On the target, the residue that stands out is a leucine on a helix, with an arginine directly after it and an aspartate three positions on. It offers a greasy contact with opposite charges close by, so a binder has to satisfy both. The target is the PTS system N-acetylgalactosamine-specific IIA component from *Tepidanaerobacter syntrophicus*.

Target sequence: MHIGYIIIGHGEYSVGMFDAINLILGAQNNIKALTFEINESPDELYSKIIQSIDELNCDYYIIFTDILGGTPYNTAALIAEKDPRIEVITGANLPMLLEAILRRDTTTDLNLLKKIIIENAINGIKINSELIKKSYCETNNVDNEGI

The starting binder is a 76-residue minibinder: MTEEDRELRELADEMFRRLDAGEDPEDVAERALREFLERIGNSPKSKFRFTALLYVAFGGNPDTEDIFLKFQRLLQ

Structure prediction before any mutation:
Amino acid sequence: MHIGYIIIGHGEYSVGMFDAINLILGAQNNIKALTFEINESPDELYSKIIQSIDELNCDYYIIFTDILGGTPYNTAALIAEKDPRIEVITGANLPMLLEAILRRDTTTDLNLLKKIIIENAINGIKINSELIKKSYCETNNVDNEGI
Amino acid sequence: MTEEDRELRELADEMFRRLDAGEDPEDVAERALREFLERIGNSPKSKFRFTALLYVAFGGNPDTEDIFLKFQRLLQ
């Protein structure tokens, strides 16, 4: 099963995400980054998405967007309504995208894949002061008990 | 694709395979760290990339996030 990814967001959101992905994982096949600029129409974006799907030529597609209700999301959702091979996930962050890329070549269950990448993305949103309190307690407990 | 890219991807695939097979996550992380240090080495760029792989395998899951925190500190 070959899964294609399209990342779309306002301005250069997708370019920044794609740059980070390439820095961490190296060059990737079957992934496209699309911008949405202030002067671009929804119809132009629609055409870019359709062209990207044709160029990727995969079995299934996930379109990742930056925020719910924006033009990237609305345009992708319209396309997905007409094509059951296409899923849209909005609110994408870098952990979500990294896991999606690392798991797609071994997955046999798209519904499980979508669930895992969303759950782990949400769980990775942390408040640093809460992490520091937890880590301090565990380190001190281990040191005290290991003597 | 560079040789390091391939080796990191093989490490990631092996971590997920072992986790999916039900192996102890701490044992999986220890083996992955040992193989990373032996096969790739610990340059600043390589450590950054491997730390991100550890995060994806362990840090995004509440049951294993403590393993990520432990092993990213050991990598320092």

The structures are computed, and so is every effect on binding described here; nothing was measured in a lab.

That leucine is the target's Leu102, followed by Arg103 and Asp105. In the starting model, the binder's Phe16, Leu53 and Val56 pack against Leu102, and so does Arg9, which also forms a salt bridge with Asp105. The binder's third helix reaches the target's Leu23 and Ile24 through Phe48 and Arg49, and ends near the target's Asn123, where the backbone of Gly60 hydrogen-bonds.

### Trial 1: Asp5→Ser

Upon Asp5→Ser, the complex with the target was predicted to form far less readily, so the starting design stayed the current lead. Asp5, on the binder's first helix, made only light contact with the target's Leu25, Gly26 and Ala27. The serine variant could not be placed reliably, so its own contacts are unknown. The mutation removes a negative charge, but such a light contact doesn't explain so large a drop.

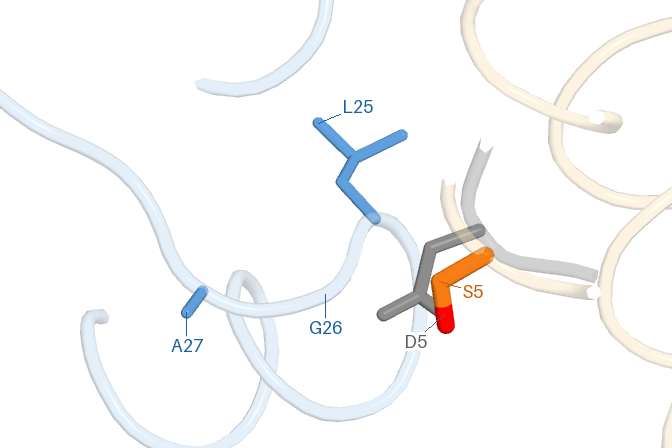
Asp5→Ser beside the target's Leu25, Gly26 and Ala27, with the old side chain in gray, the new one in orange and the target's residues in blue. Dashes in these pictures mark polar contacts in a single prediction; the discussion ignores those that don't recur across predictions.

### Trial 2: Arg9→Gly

The binder bearing Arg9→Gly was predicted to stick to the target worse than the current lead, and it was not kept. Arg9 had packed on the target's Leu102 and paired with its Asp105. Glycine has no side chain to do either job, which probably accounts for the loss, although the variant's pose was too uncertain to check.

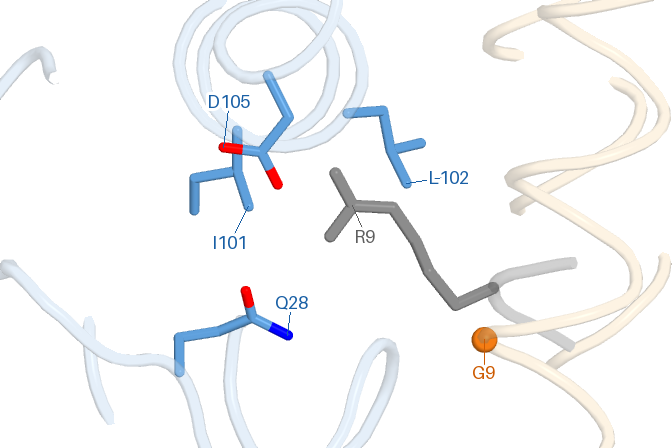
Arg9→Gly, with the target's Gln28, Ile101, Leu102 and Asp105.

### Trial 3: Ala12→Gln/Gly60→Ser/Glu65→Val

Against the target, the Ala12→Gln/Gly60→Ser/Glu65→Val form was predicted to perform far worse than the current lead, which stayed as it was. Ala12 had lightly touched the target's Leu102, the backbone of Gly60 had bonded to Asn123, and Glu65 had formed salt bridges with Lys126 and Lys134. Valine is uncharged and cannot keep those salt bridges, a likely part of the problem. With no dependable pose, the three mutations can't be separated.

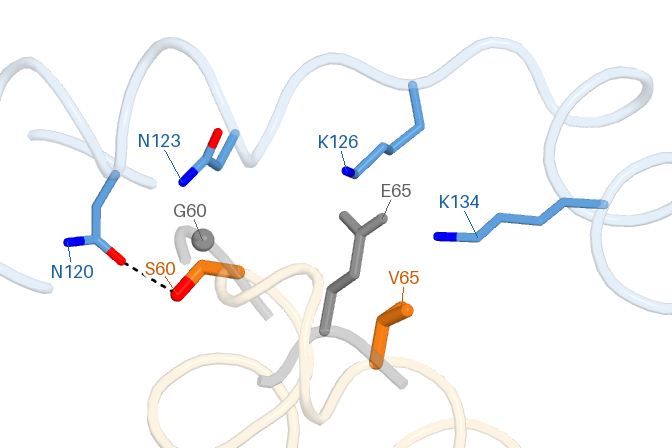
Gly60→Ser and Glu65→Val near the target's Asn120, Asn123, Lys126 and Lys134.

### Trial 4: Arg9→Leu/Arg49→Lys/Ala52→Asp/Asp66→Arg

With Arg9→Leu/Arg49→Lys/Ala52→Asp/Asp66→Arg made, recognition of the target was predicted to deteriorate badly, and the current lead was unchanged. Arg9 had its contacts with the target's Leu102 and Asp105. The side chain of Arg49 had hydrogen-bonded to the backbone of Leu23 and Ile24, Ala52 had packed on Ile24, and Asp66 had touched nothing steadily. A charged aspartate facing Ile24 looks unfavorable, but the variant had no trustworthy pose and the blame is shared.

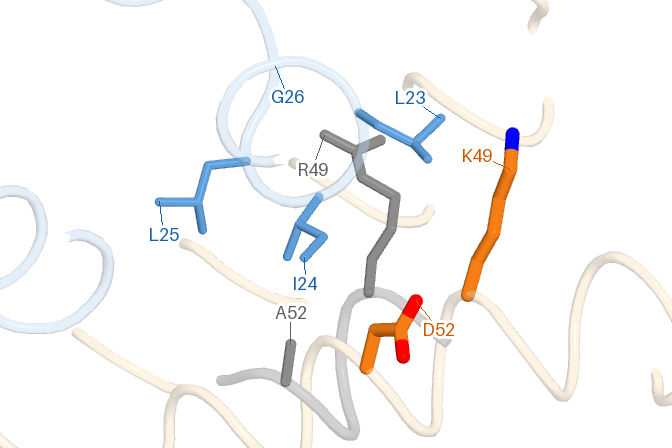
Arg49→Lys and Ala52→Asp by the target's Leu23, Ile24, Leu25 and Gly26.

### Trial 5: Thr64→Asn

Upon Thr64→Asn, the complex was predicted to form about as readily as before, and the current lead stayed in place. Position 64 lies in a binder loop, with no steady contact to the target before or after. Swapping one small polar residue for another away from the interface would be expected to matter little.

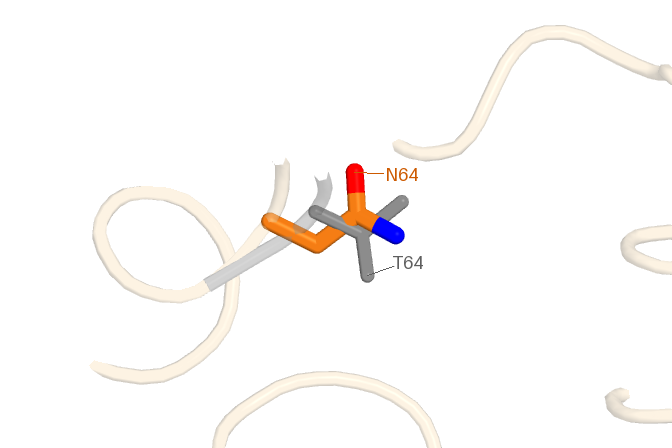
Thr64→Asn in its binder loop, with no target residue close enough to be drawn.

### Trial 6: Arg9→Gln/Asp13→Lys/Gly60→Leu

The binder bearing Arg9→Gln/Asp13→Lys/Gly60→Leu was predicted to stick to the target better than the current lead, and all three mutations were carried forward. Gln9 gave up the salt bridge with the target's Asp105, but its side chain hydrogen-bonded to the backbone of Leu25 and Ala27. Lys13 only brushed Asp105 and Thr106. Leu60 packed on Pro95, Glu99 and Asn120 while its backbone kept the bond to Asn123. The added greasy surface at position 60 may have helped, but the binder also shifted on the target, and no single mutation can claim the gain.

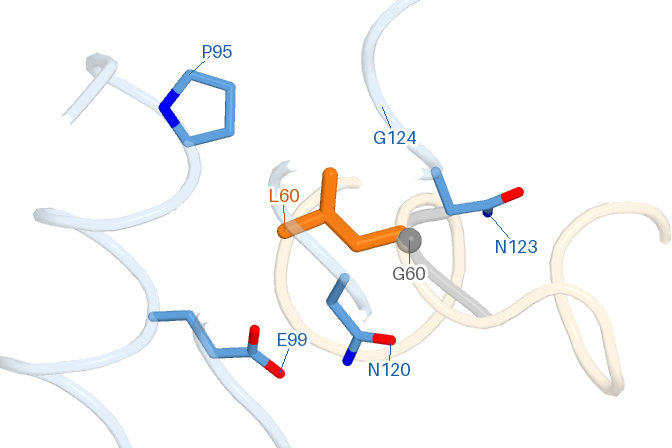
Gly60→Leu among the target's Pro95, Glu99, Asn120, Asn123 and Gly124.

### Trial 7: Phe16→Arg/Ala52→Leu/Glu65→Phe

Against the target, the Phe16→Arg/Ala52→Leu/Glu65→Phe form was predicted to perform far worse than the current lead, so none of it was kept. Arg16 still packed on the target's Leu102 and Arg103 and gained a salt bridge with Glu99, but it put one positive charge near another at Arg103, a plausible penalty. Leu52 packed on Ile24, where alanine had made only slight contact. Phe65 lost the salt bridge Glu65 had made with Lys126. The pose moved too, and contacts from Gln9, Phe48 and Leu53 were lost, so the cause remains shared.

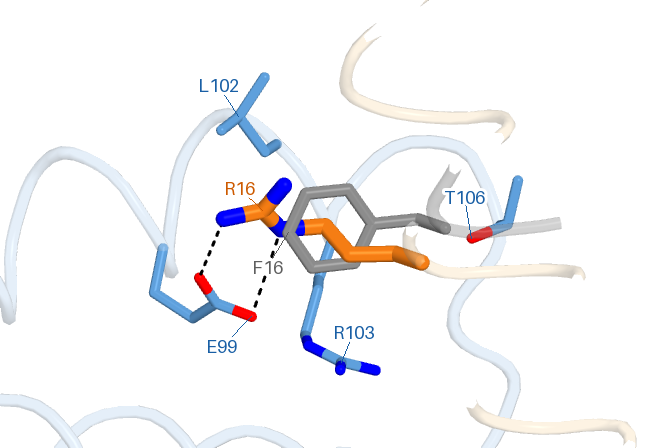
Phe16→Arg beside the target's Glu99, Leu102, Arg103 and Thr106.

### Trial 8: Met15→Leu

With Met15→Leu made, recognition of the target was predicted to continue essentially unaltered, and the current lead kept its methionine. Met15 sits on the first helix but had no steady contact with the target, and neither did Leu15. Both are hydrophobic and similar in size, which fits the small effect.

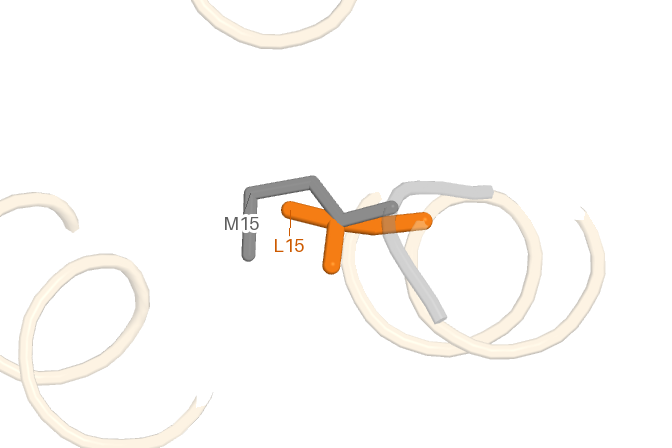
Met15→Leu on the binder's first helix, with no target residue close enough to be drawn.

### Trial 9: Asp20→Glu/Leu53→Met/Leu60→Phe

Upon Asp20→Glu/Leu53→Met/Leu60→Phe, the complex was predicted to form far less readily, and the current lead stood. Asp20 had hydrogen-bonded to the target's Thr106, Leu53 had packed on Leu102, and Leu60 had packed on Pro95, Glu99 and Asn120. Each replacement is fairly conservative, but phenylalanine is bulkier than leucine and may not fit at position 60. The variant's placement was too doubtful to test that or to single out a culprit.

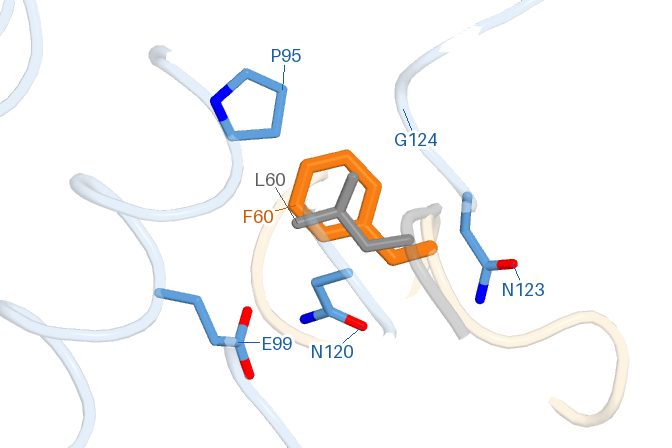
Leu60→Phe near the target's Pro95, Glu99, Asn120, Asn123 and Gly124.

### Trial 10: Asp5→His/Leu60→Phe/Pro62→Ala

The binder bearing Asp5→His/Leu60→Phe/Pro62→Ala was predicted to stick to the target far worse than the current lead, which was retained. Asp5 had packed on the target's Gly26, Leu60 on the Pro95 side of the site, and Pro62 on Asn123. Alanine offers less surface than proline for that last contact, a possible contributor. The prediction gave no reliable pose, so the three effects stay tangled.

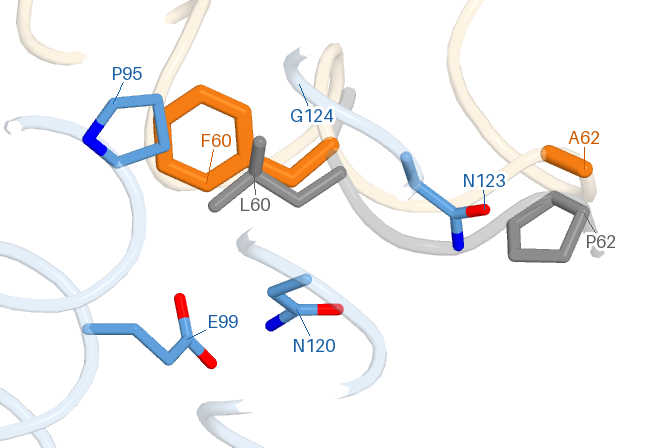
Leu60→Phe and Pro62→Ala beside the target's Pro95, Glu99, Asn120, Asn123 and Gly124.

### Trial 11: Arg49→Lys/Leu53→Asp/Leu60→Met/Arg73→Ile

Against the target, the Arg49→Lys/Leu53→Asp/Leu60→Met/Arg73→Ile form was predicted to perform far worse than the current lead, and it was dropped. Arg49 had bonded to the backbone of the target's Leu23 and Ile24, Leu53 had packed on Leu102, and Leu60 had covered Pro95. Arg73 had no steady contact to lose. Placing a charged aspartate where leucine met Leu102 is the likeliest harm, though this bundle can't prove it and its pose was not dependable.

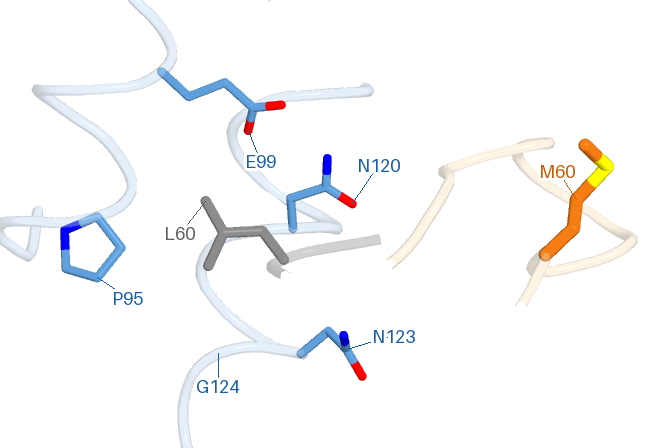
Leu60→Met, laid onto the earlier design's pose, with the target's Pro95, Glu99, Asn120, Asn123 and Gly124.

### Trial 12: Gln9→Glu/Lys13→Leu/Leu53→Ala/Tyr55→Phe

With Gln9→Glu/Lys13→Leu/Leu53→Ala/Tyr55→Phe made, recognition of the target was predicted to deteriorate strongly, leaving the current lead as it was. Gln9 had held the backbone of the target's Leu25 and Ala27, Leu53 had packed on Leu102, and Tyr55 on Pro95; Lys13 had made only glancing contact. Alanine is much smaller than leucine and probably covers less of Leu102. No confident model of the variant was available to settle how much each mutation mattered.

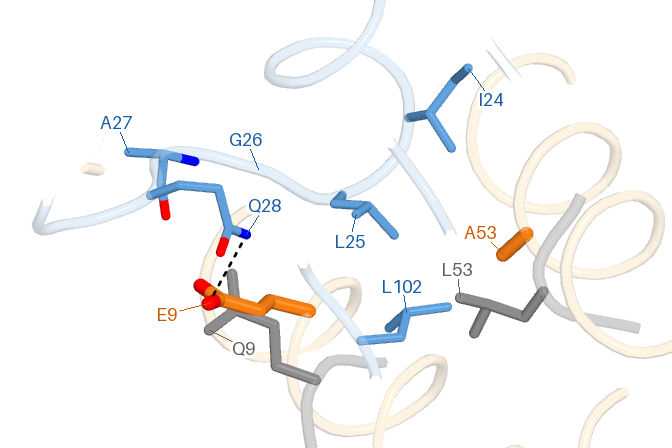
Gln9→Glu and Leu53→Ala near the target's Ile24, Leu25, Gly26, Ala27, Gln28 and Leu102.

### Trial 13: Lys45→Phe

Upon Lys45→Phe, the complex with the target was predicted to form more readily, and Phe45 joined the current lead. Lys45, on the third helix, had no steady contact with the target; Phe45 packed on Leu23. A greasy aromatic ring suits a leucine neighbor, which likely explains the gain. As the only mutation made, it can take the credit for the predicted improvement.

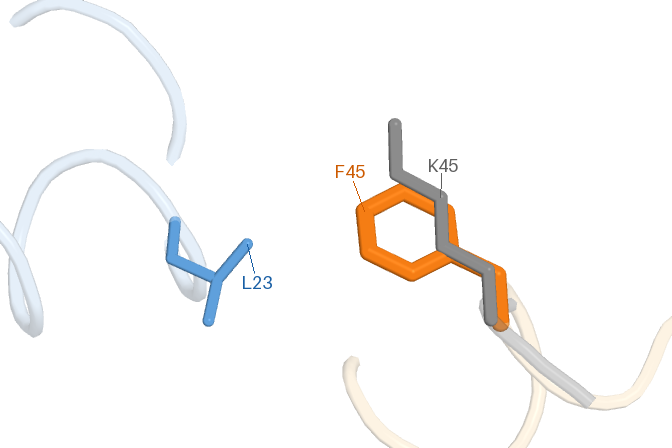
Lys45→Phe beside the target's Leu23.

### Trial 14: Leu37→Arg/Ala52→Val/Leu74→Lys/Gln76→Asn

The binder bearing Leu37→Arg/Ala52→Val/Leu74→Lys/Gln76→Asn was predicted to stick to the target better than the current lead, and all four mutations were carried forward. Val52 packed on the target's Ile24, where Ala52 had made only slight contact; its larger hydrophobic side chain may have helped. Positions 37, 74 and 76 had no steady target contact before or after, and Phe48 lost its packing on Leu23. The group's gain can't be assigned to Val52 alone.

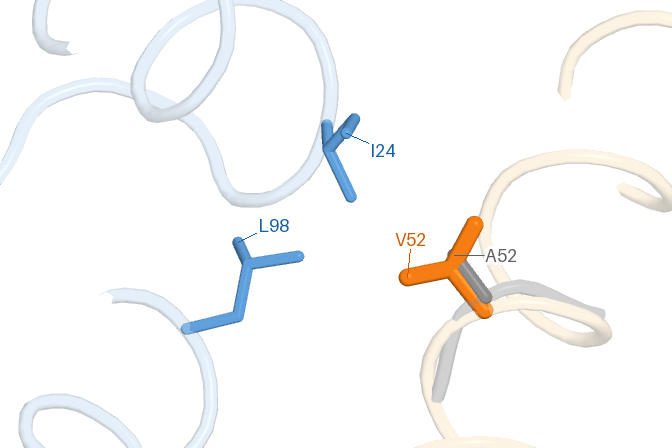
Ala52→Val near the target's Ile24 and Leu98.

### Trial 15: Phe16→Met/Phe48→Leu/Arg49→Ser/Pro62→Leu

Against the target, the Phe16→Met/Phe48→Leu/Arg49→Ser/Pro62→Leu form was predicted to perform far worse than the current lead, which was left intact. Phe16 had packed on the target's Leu102 and Arg103, Phe48 on Ile24, and Pro62 on Asn123, while Arg49 had bonded to the backbone of Leu23 and Ile24. Serine is too short to replace arginine's reach, a probable factor. Four contact positions changed together and the resulting pose was unclear, so the shares are unknown.

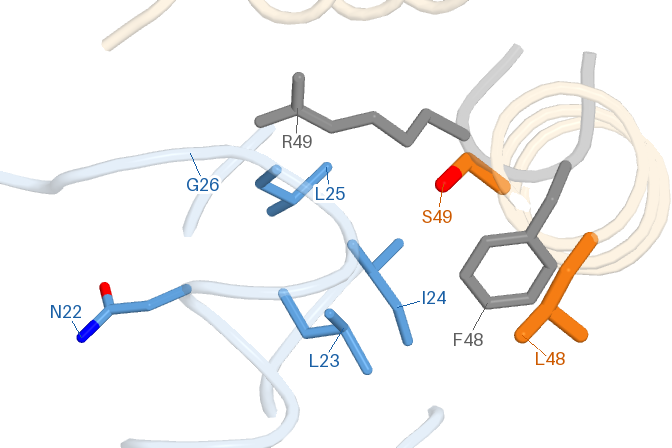
Phe48→Leu and Arg49→Ser by the target's Asn22, Leu23, Ile24, Leu25 and Gly26.

### Trial 16: Tyr55→His/Leu60→Val/Asn61→Gly

With Tyr55→His/Leu60→Val/Asn61→Gly made, recognition of the target was predicted to deteriorate greatly, and the current lead did not change. Val60 packed on the target's Asn120 and Asn123, and its backbone bonded to Asn123, but it lost Leu60's packing on Pro95, perhaps because valine is smaller. Tyr55 and Asn61 had made only faint contacts, with Gly124 and Asn120, and both vanished. These changes seem too modest to explain the full drop.

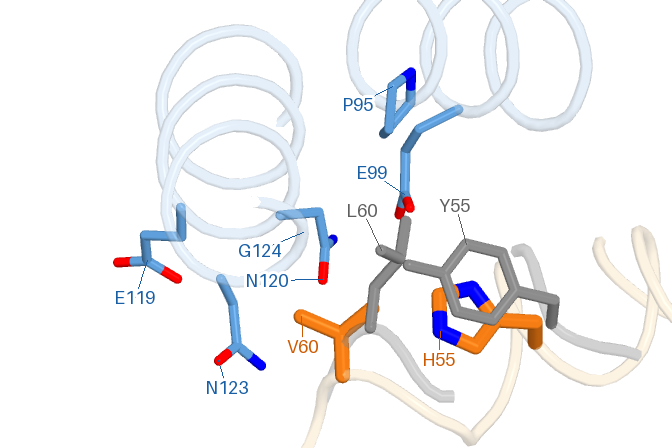
Tyr55→His and Leu60→Val among the target's Pro95, Glu99, Glu119, Asn120, Asn123 and Gly124.

### Trial 17: Phe16→Asp/Arg49→Phe/Tyr55→Arg

Upon Phe16→Asp/Arg49→Phe/Tyr55→Arg, the complex was predicted to form far less readily, and the current lead held. Phe16 had packed on the target's Leu102 and Arg103, Arg49 had bonded to the backbone of Leu23 and Ile24, and Tyr55 had only grazed Gly124. Phenylalanine cannot make arginine's side-chain hydrogen bonds, a likely cost. The variant had no firm pose, and its mutations were not tested apart.

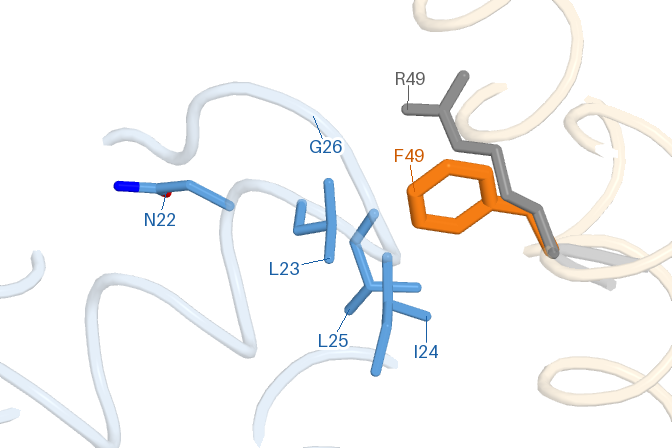
Arg49→Phe, laid onto the earlier design's pose, with the target's Asn22, Leu23, Ile24, Leu25 and Gly26.

### Trial 18: Gln9→Arg/Ser43→Thr/Phe45→Glu

The binder bearing Gln9→Arg/Ser43→Thr/Phe45→Glu was predicted to stick to the target worse than the current lead, and it was not adopted. Arg9 still bonded to the backbone of the target's Ala27 but no longer to that of Leu25. Glu45 lost the packing on Leu23, as expected when a charged side chain replaces a greasy one. Arg49 also lost its bond to Leu23's backbone, while Leu60 gained packing on Glu99. Position 43 had no steady contact either way.

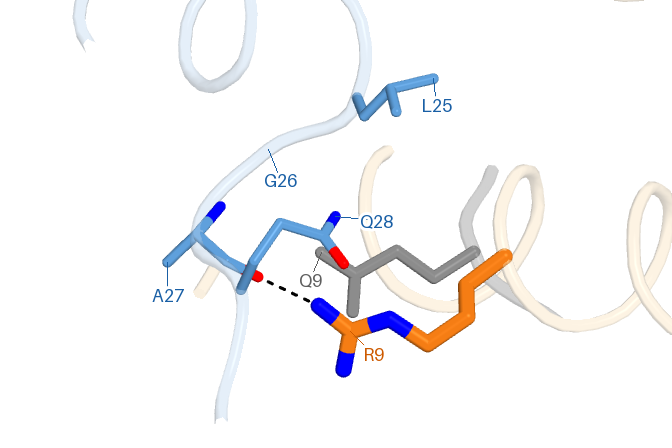
Gln9→Arg beside the target's Leu25, Gly26, Ala27 and Gln28.

### Where it ended up

The overall best was the lead from trial 14, predicted to bind far better than the starting design. It carries Gln9, Lys13, Arg37, Phe45, Val52, Leu60, Lys74 and Asn76.

Final design: MTEEDRELQELAKEMFRRLDAGEDPEDVAERALREFRERIGNSPFSKFRFTVLLYVAFGLNPDTEDIFLKFQRKLN

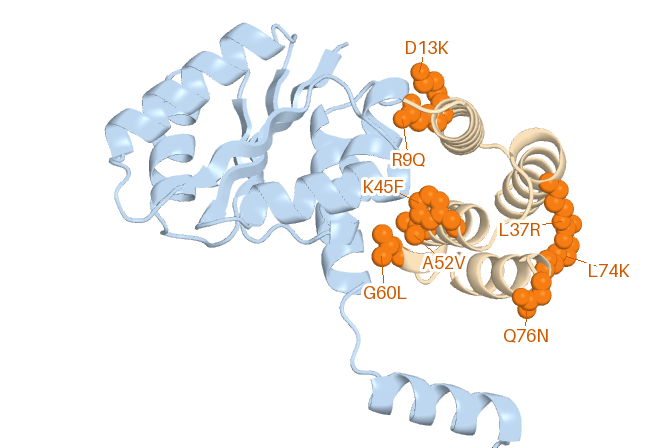
The whole final complex, with the target in pale blue, the binder in pale orange and the side chains that differ from the start as orange spheres.

### What this target wants from a binder

The predictions favor a greasy core around the target's Leu102, supplied by the binder's Phe16, Leu53 and Val56. Val56 was never varied. Arginine, methionine and aspartate at 16, and methionine, aspartate and alanine at 53, all appeared in much weaker designs, but always alongside other mutations.

Around the target's Leu23 and Ile24, they favor hydrophobic side chains at 45, 48 and 52, with Arg49 reaching the backbone. Phe45 has the clearest support, having been tested alone. Lysine, serine and phenylalanine at 49 fared badly only in mixed sets.

At position 9, a side chain that can hydrogen-bond to the backbone of the target's Leu25 and Ala27 looks useful. Glycine was worse than the original arginine on its own, while glutamine arrived in an improved group. Asp5 is worth keeping, since serine alone was predicted to be far worse, for reasons the contacts leave open.

Near the target's Pro95 and Asn120, leucine at 60 is the best-supported choice; phenylalanine, methionine and valine all came in losing combinations. Pro62 on Asn123, and Asp20 near Arg103 and Thr106, are sensible to leave alone, though neither was tested by itself. Above all, the predictions favor avoiding charge against the target's leucines and isoleucine, and being wary of changing several contact residues at once.